# Minibinder mutations against ribosomal protein bS16

A phenylalanine on a strand of the target, small ribosomal subunit protein bS16 from the Parcubacteria group, meets several side chains of a 69-residue, two-helix binder. All structures and binding effects described here are computed, and however plausible, none has been measured.

Target: MLVIRLARIGRKNSPAFRLVVQEKTQAPKAAAKEILGHYNPLLKDRKDQLKIHAERVKYWLSVGAQTSNTVHNMLVETGVISAPKRRSVKSKKKATTAETEKKAEEPKKAEVKEVKTT

Starting binder: DEKEETLELFADTMLDEYKNNYEYLYYKYKKSSGKEAKKIKKKMKKFLKKMLKDFKEQYKFLYNYLKNQ

In silico complex, binder last:
Amino acid sequence: MLVIRLARIGRKNSPAFRLVVQEKTQAPKAAAKEILGHYNPLLKDRKDQLKIHAERVKYWLSVGAQTSNTVHNMLVETGVISAPKRRSVKSKKKATTAETEKKAEEPKKAEVKEVKTT
Amino acid sequence: DEKEETLELFADTMLDEYKNNYEYLYYKYKKSSGKEAKKIKKKMKKFLKKMLKDFKEQYKFLYNYLKNQ
Repeated sequence: MLVIRLARIGRKNSPAFRLVVQEKTQAPKAAAKEILGHYNPLLKDRKDQLKIHAERVKYWLSVGAQTSNTVHNMLVETGVISAPKRRSVKSKKKATTAETEKKAEEPKKAEVKEVKTT
Repeated sequence: DEKEETLELFADTMLDEYKNNYEYLYYKYKKSSGKEAKKIKKKMKKFLKKMLKDFKEQYKFLYNYLKNQ
């Protein structure tokens, strides 16, 4: 199963990441099948911070590579794909998930009562 | 605000990369047994502690860096 992943390549206090395509079962630090881009939030020009090889990414997606929500959102932001963003880590409403389903969404409509009557 | 968006993307990126590394350790743990499994489980615990420390330090670093631009 192919995945497009982020791999840390920077040192402490110099965070940088490489976007790569690998098999899901490989070590994240292992050699990638291809390097698809870079992300460095410290660069002064924002257009240089996130660089993605759009055509190569599109190719790997077309052959079934999967992405995390974070990678998906990066592809949306850079215009490589047109899609709505997905929820990422730290969905700010962890509590929302916890208490959602108490409110009345219960499909107890009974279509059940007809079968067996005396 | 672009600075908040940069911090959010950075945090997501850090956590996503940690998840990939942890899942790999878990995959190896599942395929192991006996002494090797115990060794990998210890690595998983150490990774979680390092991950939390690294995330706090790097997020704080980038936050201060962006504020001083």

Each trial modifies the best design so far and is compared with it. Residues belong to the binder unless marked as the target's.

## Trial 1: N20Q, N21Q, Y24V

On the first helix, N20 touches target R5, N21 touches target P28, and Y24 lies along the target's T25–P28 loop. Once these mutations are introduced, the predicted interaction weakens. The binder shifts, and although Q20 hydrogen-bonds to target R5, V24 loses target A27 and P28. Valine may be too short to span the loop.

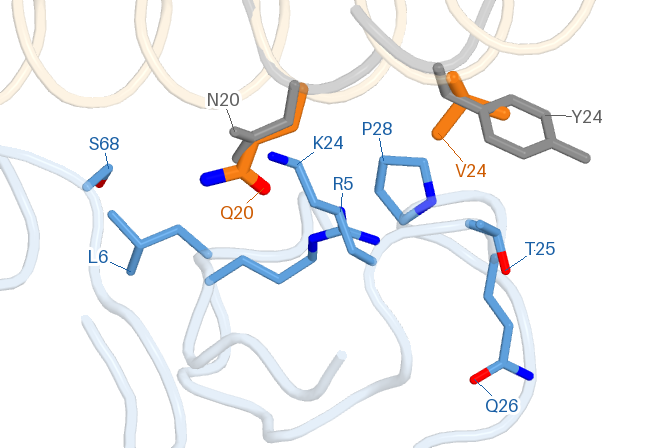
Y24V and N20Q near target R5, T25, Q26 and P28, with the old binder overlaid on the new pose; old side chains are gray, new ones orange and target residues blue. These views use one predicted model apiece and draw its polar contacts as dashes; the discussion ignores those that don't recur across predictions.

## Trial 2: T13Q, L15I, E17M, Q58L

T13 nestles among target L6, F17, Y39 and M74, while L15 grazes target V89. E17 contacts target A7, R8 and F17, and Q58 hydrogen-bonds to target N13. Predicted binding is judged far worse. The binder cannot be placed reliably, so any cause is speculative: glutamine may crowd position 13, and leucine cannot reproduce Q58's hydrogen bonds.

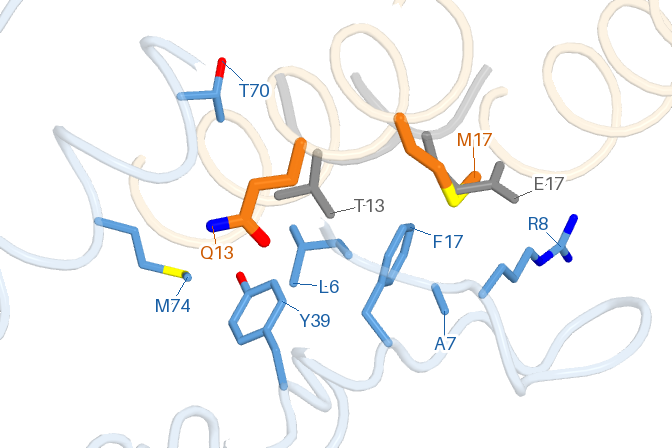
T13Q and E17M near target L6, R8, F17 and Y39.

## Trial 3: F10E, D12P, T13A

F10 rests against target P15, F17 and P41; D12 touches target T70 and hydrogen-bonds to target S88; T13 occupies its hydrophobic niche. This variant is expected to lose much affinity. No dependable binding geometry emerges. Charge on a nonpolar patch, proline within a helix and a shortened residue 13 could each contribute.

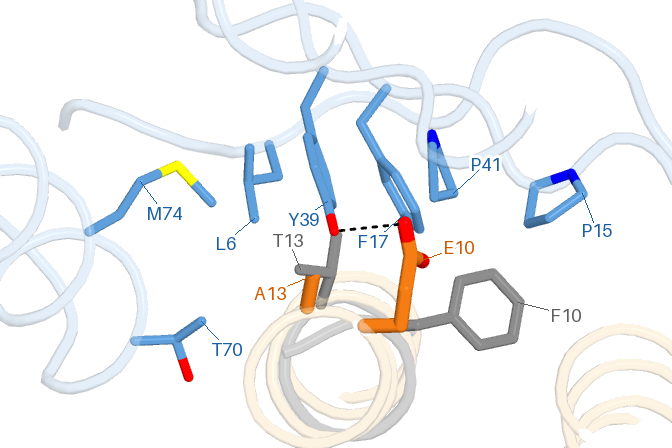
T13A and F10E near target P15, F17, Y39 and P41.

## Trial 4: L62Y

L62, on the second helix, touches target P41. The computed result is improved binding. Y62 keeps that contact, reaches target L42 and hydrogen-bonds to the backbone of target P41. Its ring and hydroxyl probably suit a loop offering both nonpolar surface and exposed backbone. L62Y is carried forward.

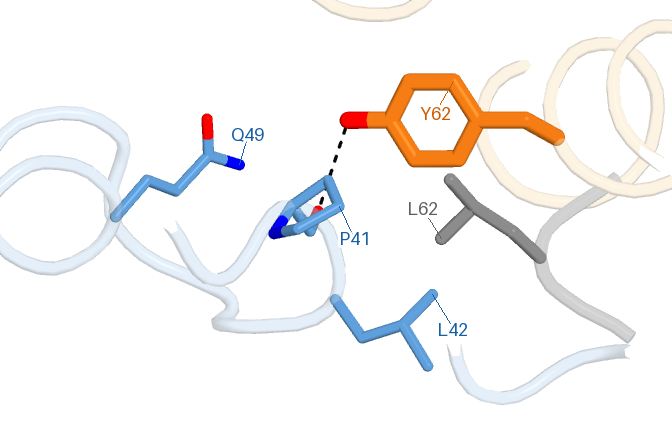
L62Y beside target P41, L42 and Q49.

## Trial 5: T6K, T13V, K56I

T6 now hydrogen-bonds to target R46, T13 retains its niche, and K56 lies against the like-charged target K109. In this variant, modelled binding is about as strong as in the best design so far. K6 hydrogen-bonds to the backbone of target K44, V13 keeps target L6, F17 and Y39 but loses M74, and I56 disengages. Valine's resemblance to threonine may explain the tolerance. The mutations are not kept.

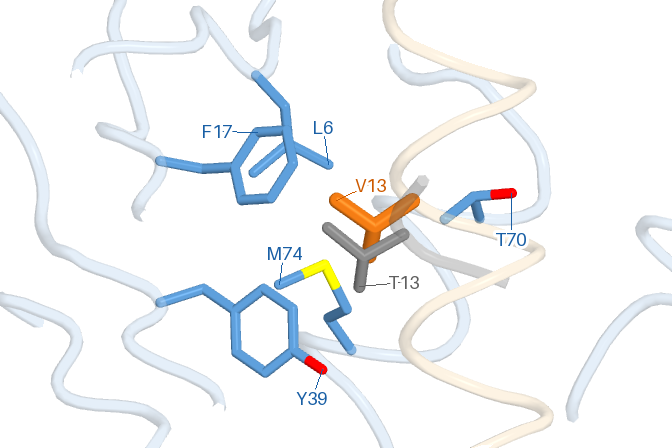
T13V among target L6, F17, Y39 and M74.

## Trial 6: E23D

E23, on the first helix, has no lasting contact with the target. Predicted binding of the mutant is essentially preserved. The pose shifts, but D23 also stays unengaged, consistent with a position outside the interface. E23 remains.

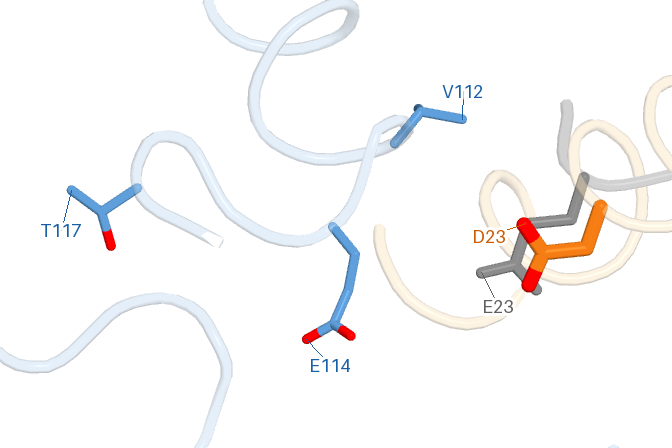
E23D with target V112, E114 and T117.

## Trial 7: T13S, E23L, M51F

T13 contacts its hydrophobic neighbours, E23 is free of the target, and M51 touches target P107. With these mutations, the modelled interaction weakens. S13 loses target L6 and M74, and neither L23 nor F51 engages the target. The missing methyl at position 13 is a plausible, though not isolated, cause.

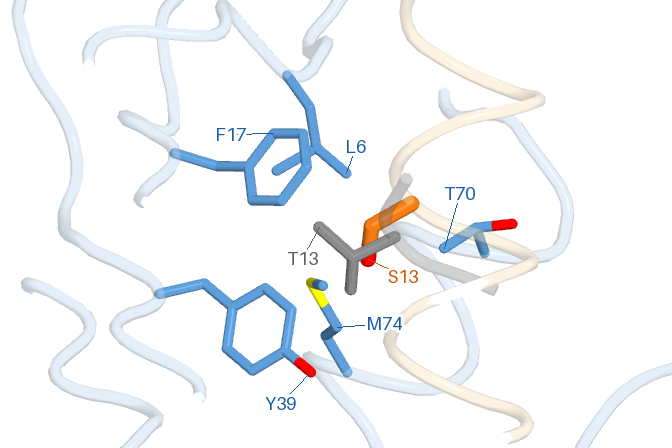
T13S among target L6, F17, Y39 and M74.

## Trial 8: D16F

D16 hydrogen-bonds to target S68 and touches target T70. Against the best design so far, the variant's computed binding is worse. F16 reaches target R5, L6, S68 and V71, but the hydrogen bond disappears and the binder moves. A small polar partner apparently suits this spot better than a bulky ring.

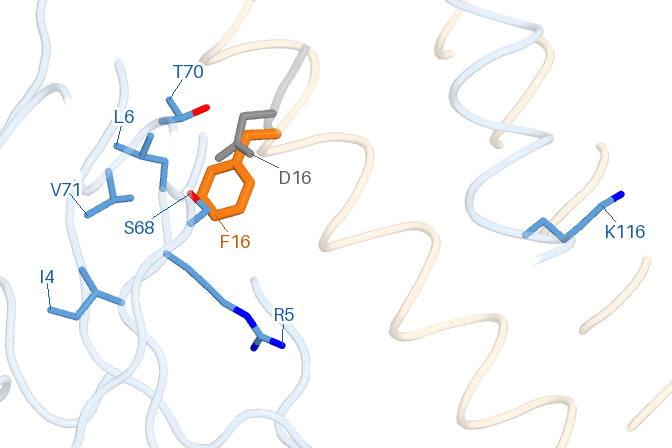
D16F near target R5, L6, S68, T70 and V71.

## Trial 9: Y27V, L48F, Y62H

Y27 touches target T25, L48 touches target E105, and Y62 grips target P41 and L42. This variant is predicted to lose affinity. V27 and F48 make no lasting contact, and H62 retains only its packing with target P41. Histidine may lack the reach for tyrosine's backbone hydrogen bond.

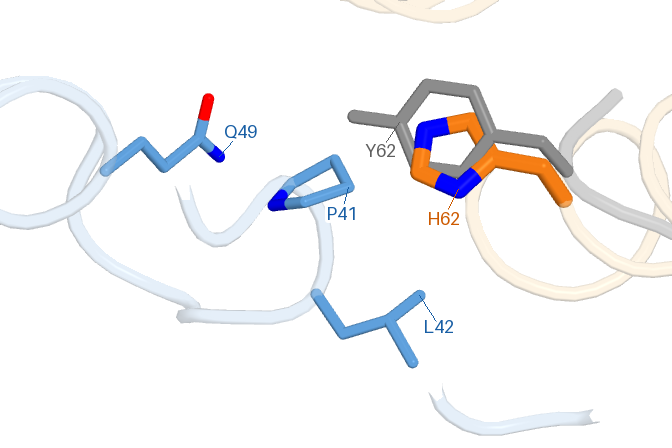
Y62H beside target P41, L42 and Q49.

## Trial 10: E5D, K30R, Y65H

E5 brushes target R46, K30 is unengaged, and Y65 lies against target L42, hydrogen-bonding to its backbone. The predicted outcome is improved binding. The pose shifts, yet each new residue behaves much like its predecessor, so the contacts do not explain the gain. All three mutations are carried forward.

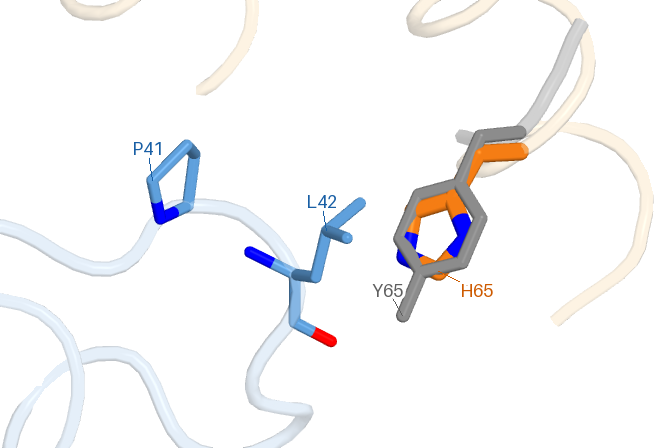
Y65H beside target P41 and L42.

## Trial 11: T6K, T13V, Y26E

T6 now only skims target Y39, R46 and Q49, T13 sits in its niche, and Y26 is unengaged. The variant's computed binding roughly equals that of the best design so far. K6 again bonds to the backbone of target K44, E26 stays free, and V13 and L9 both lose target M74. Gains and losses may cancel, and nothing is adopted.

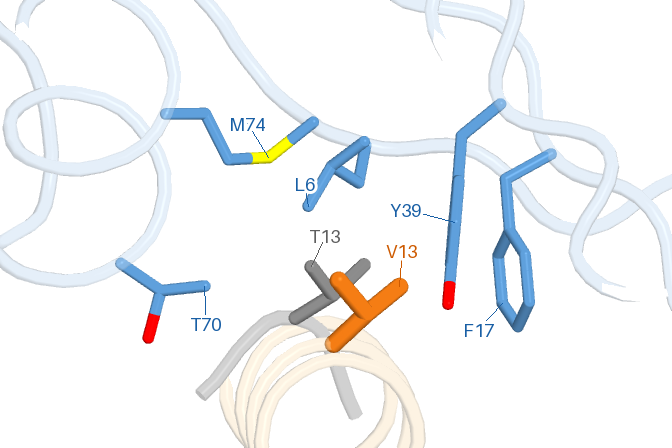
T13V among target L6, F17, Y39 and M74.

## Trial 12: E17S, N21E, D54E

E17 lies against target R8, N21 touches target P28, and D54 forms a salt bridge with target R8. In the mutant, predicted binding is diminished. E21 keeps its contact, but S17 only grazes target L6 and F17, and E54 loses the salt bridge. Giving up both contacts with target R8, with little in return, probably explains the decline.

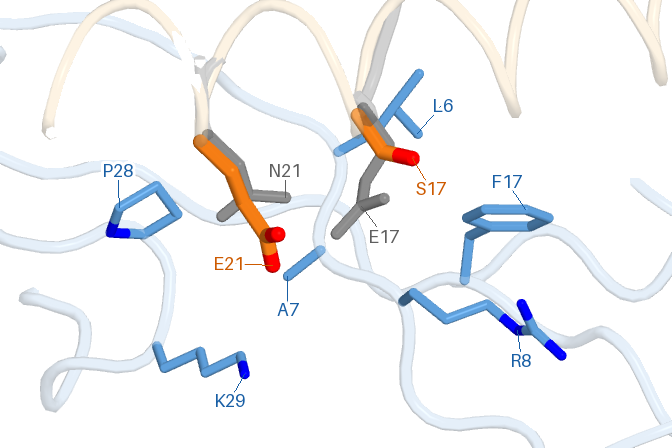
E17S and N21E near target L6, R8, F17 and P28.

## Trial 13: E8Y

E8, on the first helix, makes no persistent target contact. Once E8Y is introduced, the predicted interaction is about unchanged. Y8 likewise finds no partner, so its ring presumably adds nothing to the interface. E8 stays.

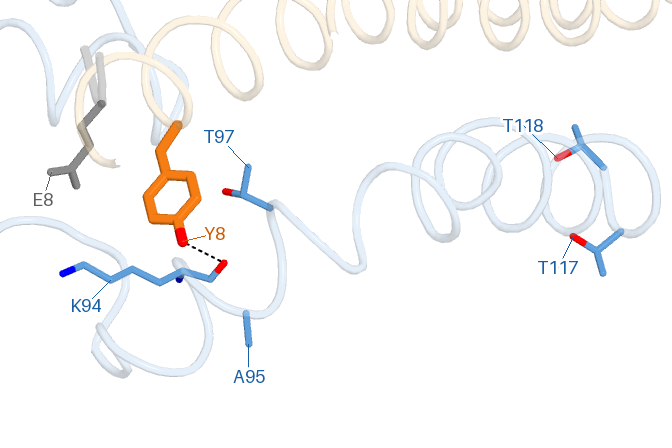
E8Y with target K94, A95 and T97.

## Trial 14: L9F, F10Y, Y22L, Q58N

L9 contacts target Y39 and M74. F10 touches target P15 and P41, and its backbone hydrogen-bonds to target Y39. Y22 is unengaged, and Q58 bonds to target N13. Modelled binding is judged far worse. F9 adds target L50, but the hydrogen bonds at positions 10 and 58 vanish, and M14 leaves target F17. Larger side chains may displace the first helix, while asparagine seems too short at 58.

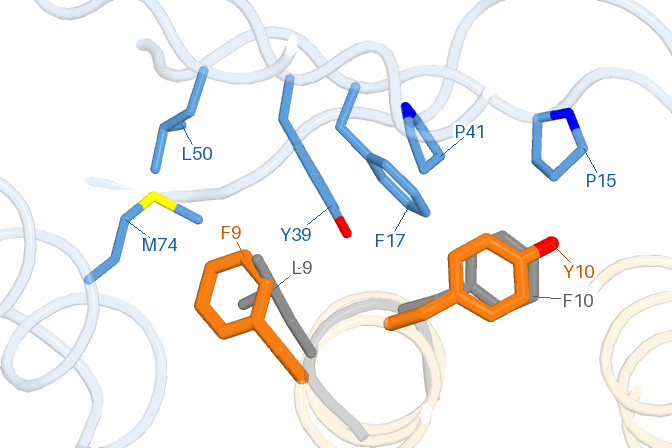
L9F and F10Y near target P15, Y39, P41, L50 and M74.

## Trial 15: N20H, F55Y, Y59D, Q69M

N20 touches target R5, F55 and Y59 have no stable target contacts, and terminal Q69 brushes target L42 and K44. A large loss of affinity is expected. H20 gains a hydrogen bond to target R5, M69 settles against target K44, and Y55 and D59 stay unengaged. These contacts do not explain the loss; Y59D might disturb the binder's own fold.

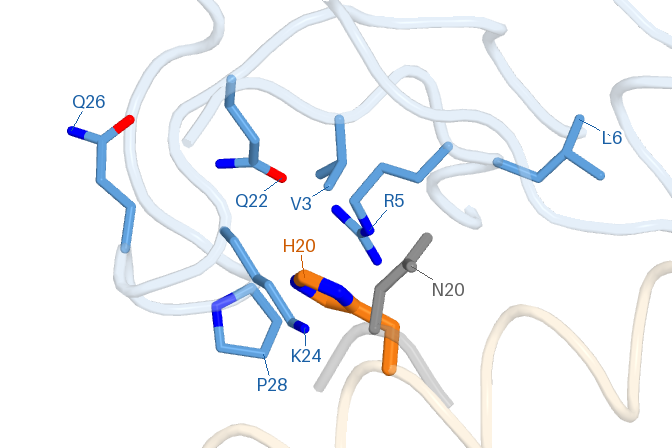
N20H near target R5, Q26 and P28.

## Trial 16: T6K, E17V, K19E, N21E

T6 skims the target around R46, E17 contacts target R8, K19 is unengaged, and N21 touches target P28. The computed result is improved binding. K6 bonds to the backbone of target K44, V17 meets target L6 and F17, E19 reaches target K103, and E21 keeps target P28. Y62 also gains a hydrogen bond to target Q49. T6K and N21E have appeared before without a net gain, so nonpolar packing by V17 or charge complementarity at E19 may be responsible, though neither is isolated. All four are carried forward.

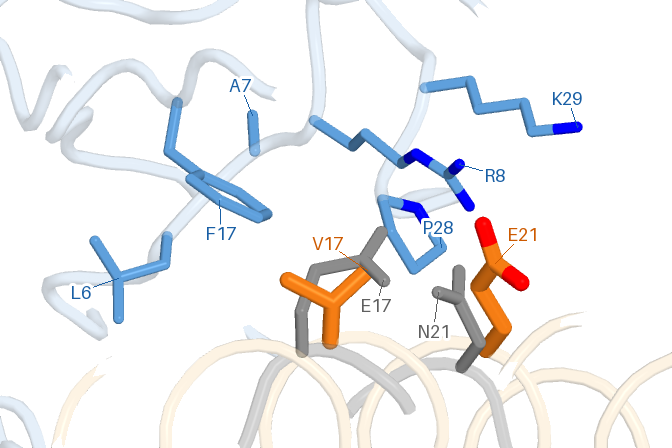
E17V and N21E near target L6, R8, F17 and P28.

## Trial 17: Y22E, H65Y, Q69D

Y22 now touches target K108, H65 contacts target L42 and bonds to its backbone, and Q69 skims target L42–K44. Predicted binding is far weaker than in the best design so far. Y65 keeps the histidine's contacts, but E22 disengages, D69 only grazes target K44, and F61 leaves target L42 as the pose shifts. These modest changes only partly explain so large a decline.

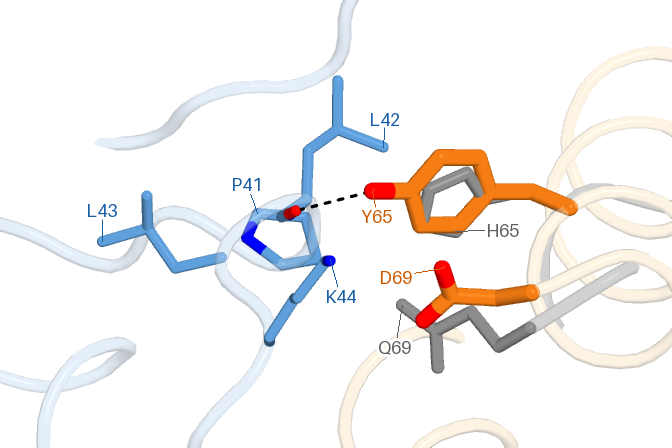
H65Y and Q69D beside target P41, L42, L43 and K44.

## The resulting design

The best design overall comes from trial 16 and carries E5D, T6K, E17V, K19E, N21E, K30R, L62Y and Y65H. Its interface is modelled with confidence, and its predicted binding is far better than that of the starting binder.

Final binder: DEKEDKLELFADTMLDVYENEYEYLYYKYRKSSGKEAKKIKKKMKKFLKKMLKDFKEQYKFYYNHLKNQ

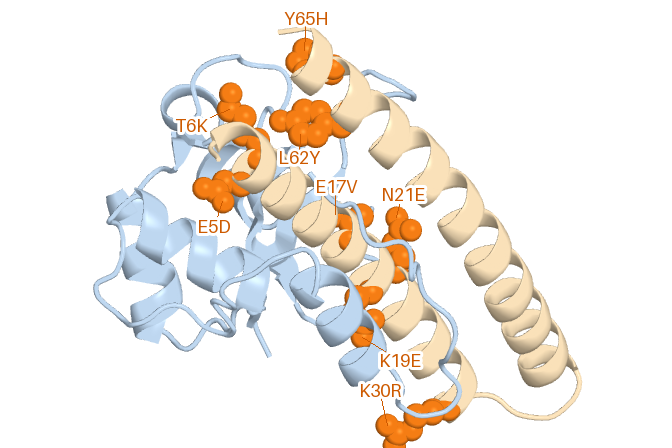
The final complex, with the target pale blue, the binder pale orange and side chains that differ from the start as orange spheres.

## What the target wants from a binder

The predictions favor a first helix that covers target L6, P15, F17, Y39 and M74 with closely fitting, mostly nonpolar side chains: L9, F10, M14, V17 and a small branched threonine or valine at 13. Further along, they favor D16 for hydrogen bonding to target S68 and a large ring at 24 for the target's T25–P28 loop.

On the second helix, the favored designs pair D54 and E57 with target R8 and K12, and Q58 with target N13. F61, Y62 and H65 line the target's P41–L42 loop, the latter two bonding to its backbone. L62Y is the only predicted gain attributable to a single mutation.

The predictions argue against a bulky ring at 16. Less certainly, because the mutations come in groups, they disfavor enlarging 9, replacing F10, shrinking or lengthening 13, trimming the ring at 24 or 62, altering side-chain length at 54 or 58, and placing proline within the first helix.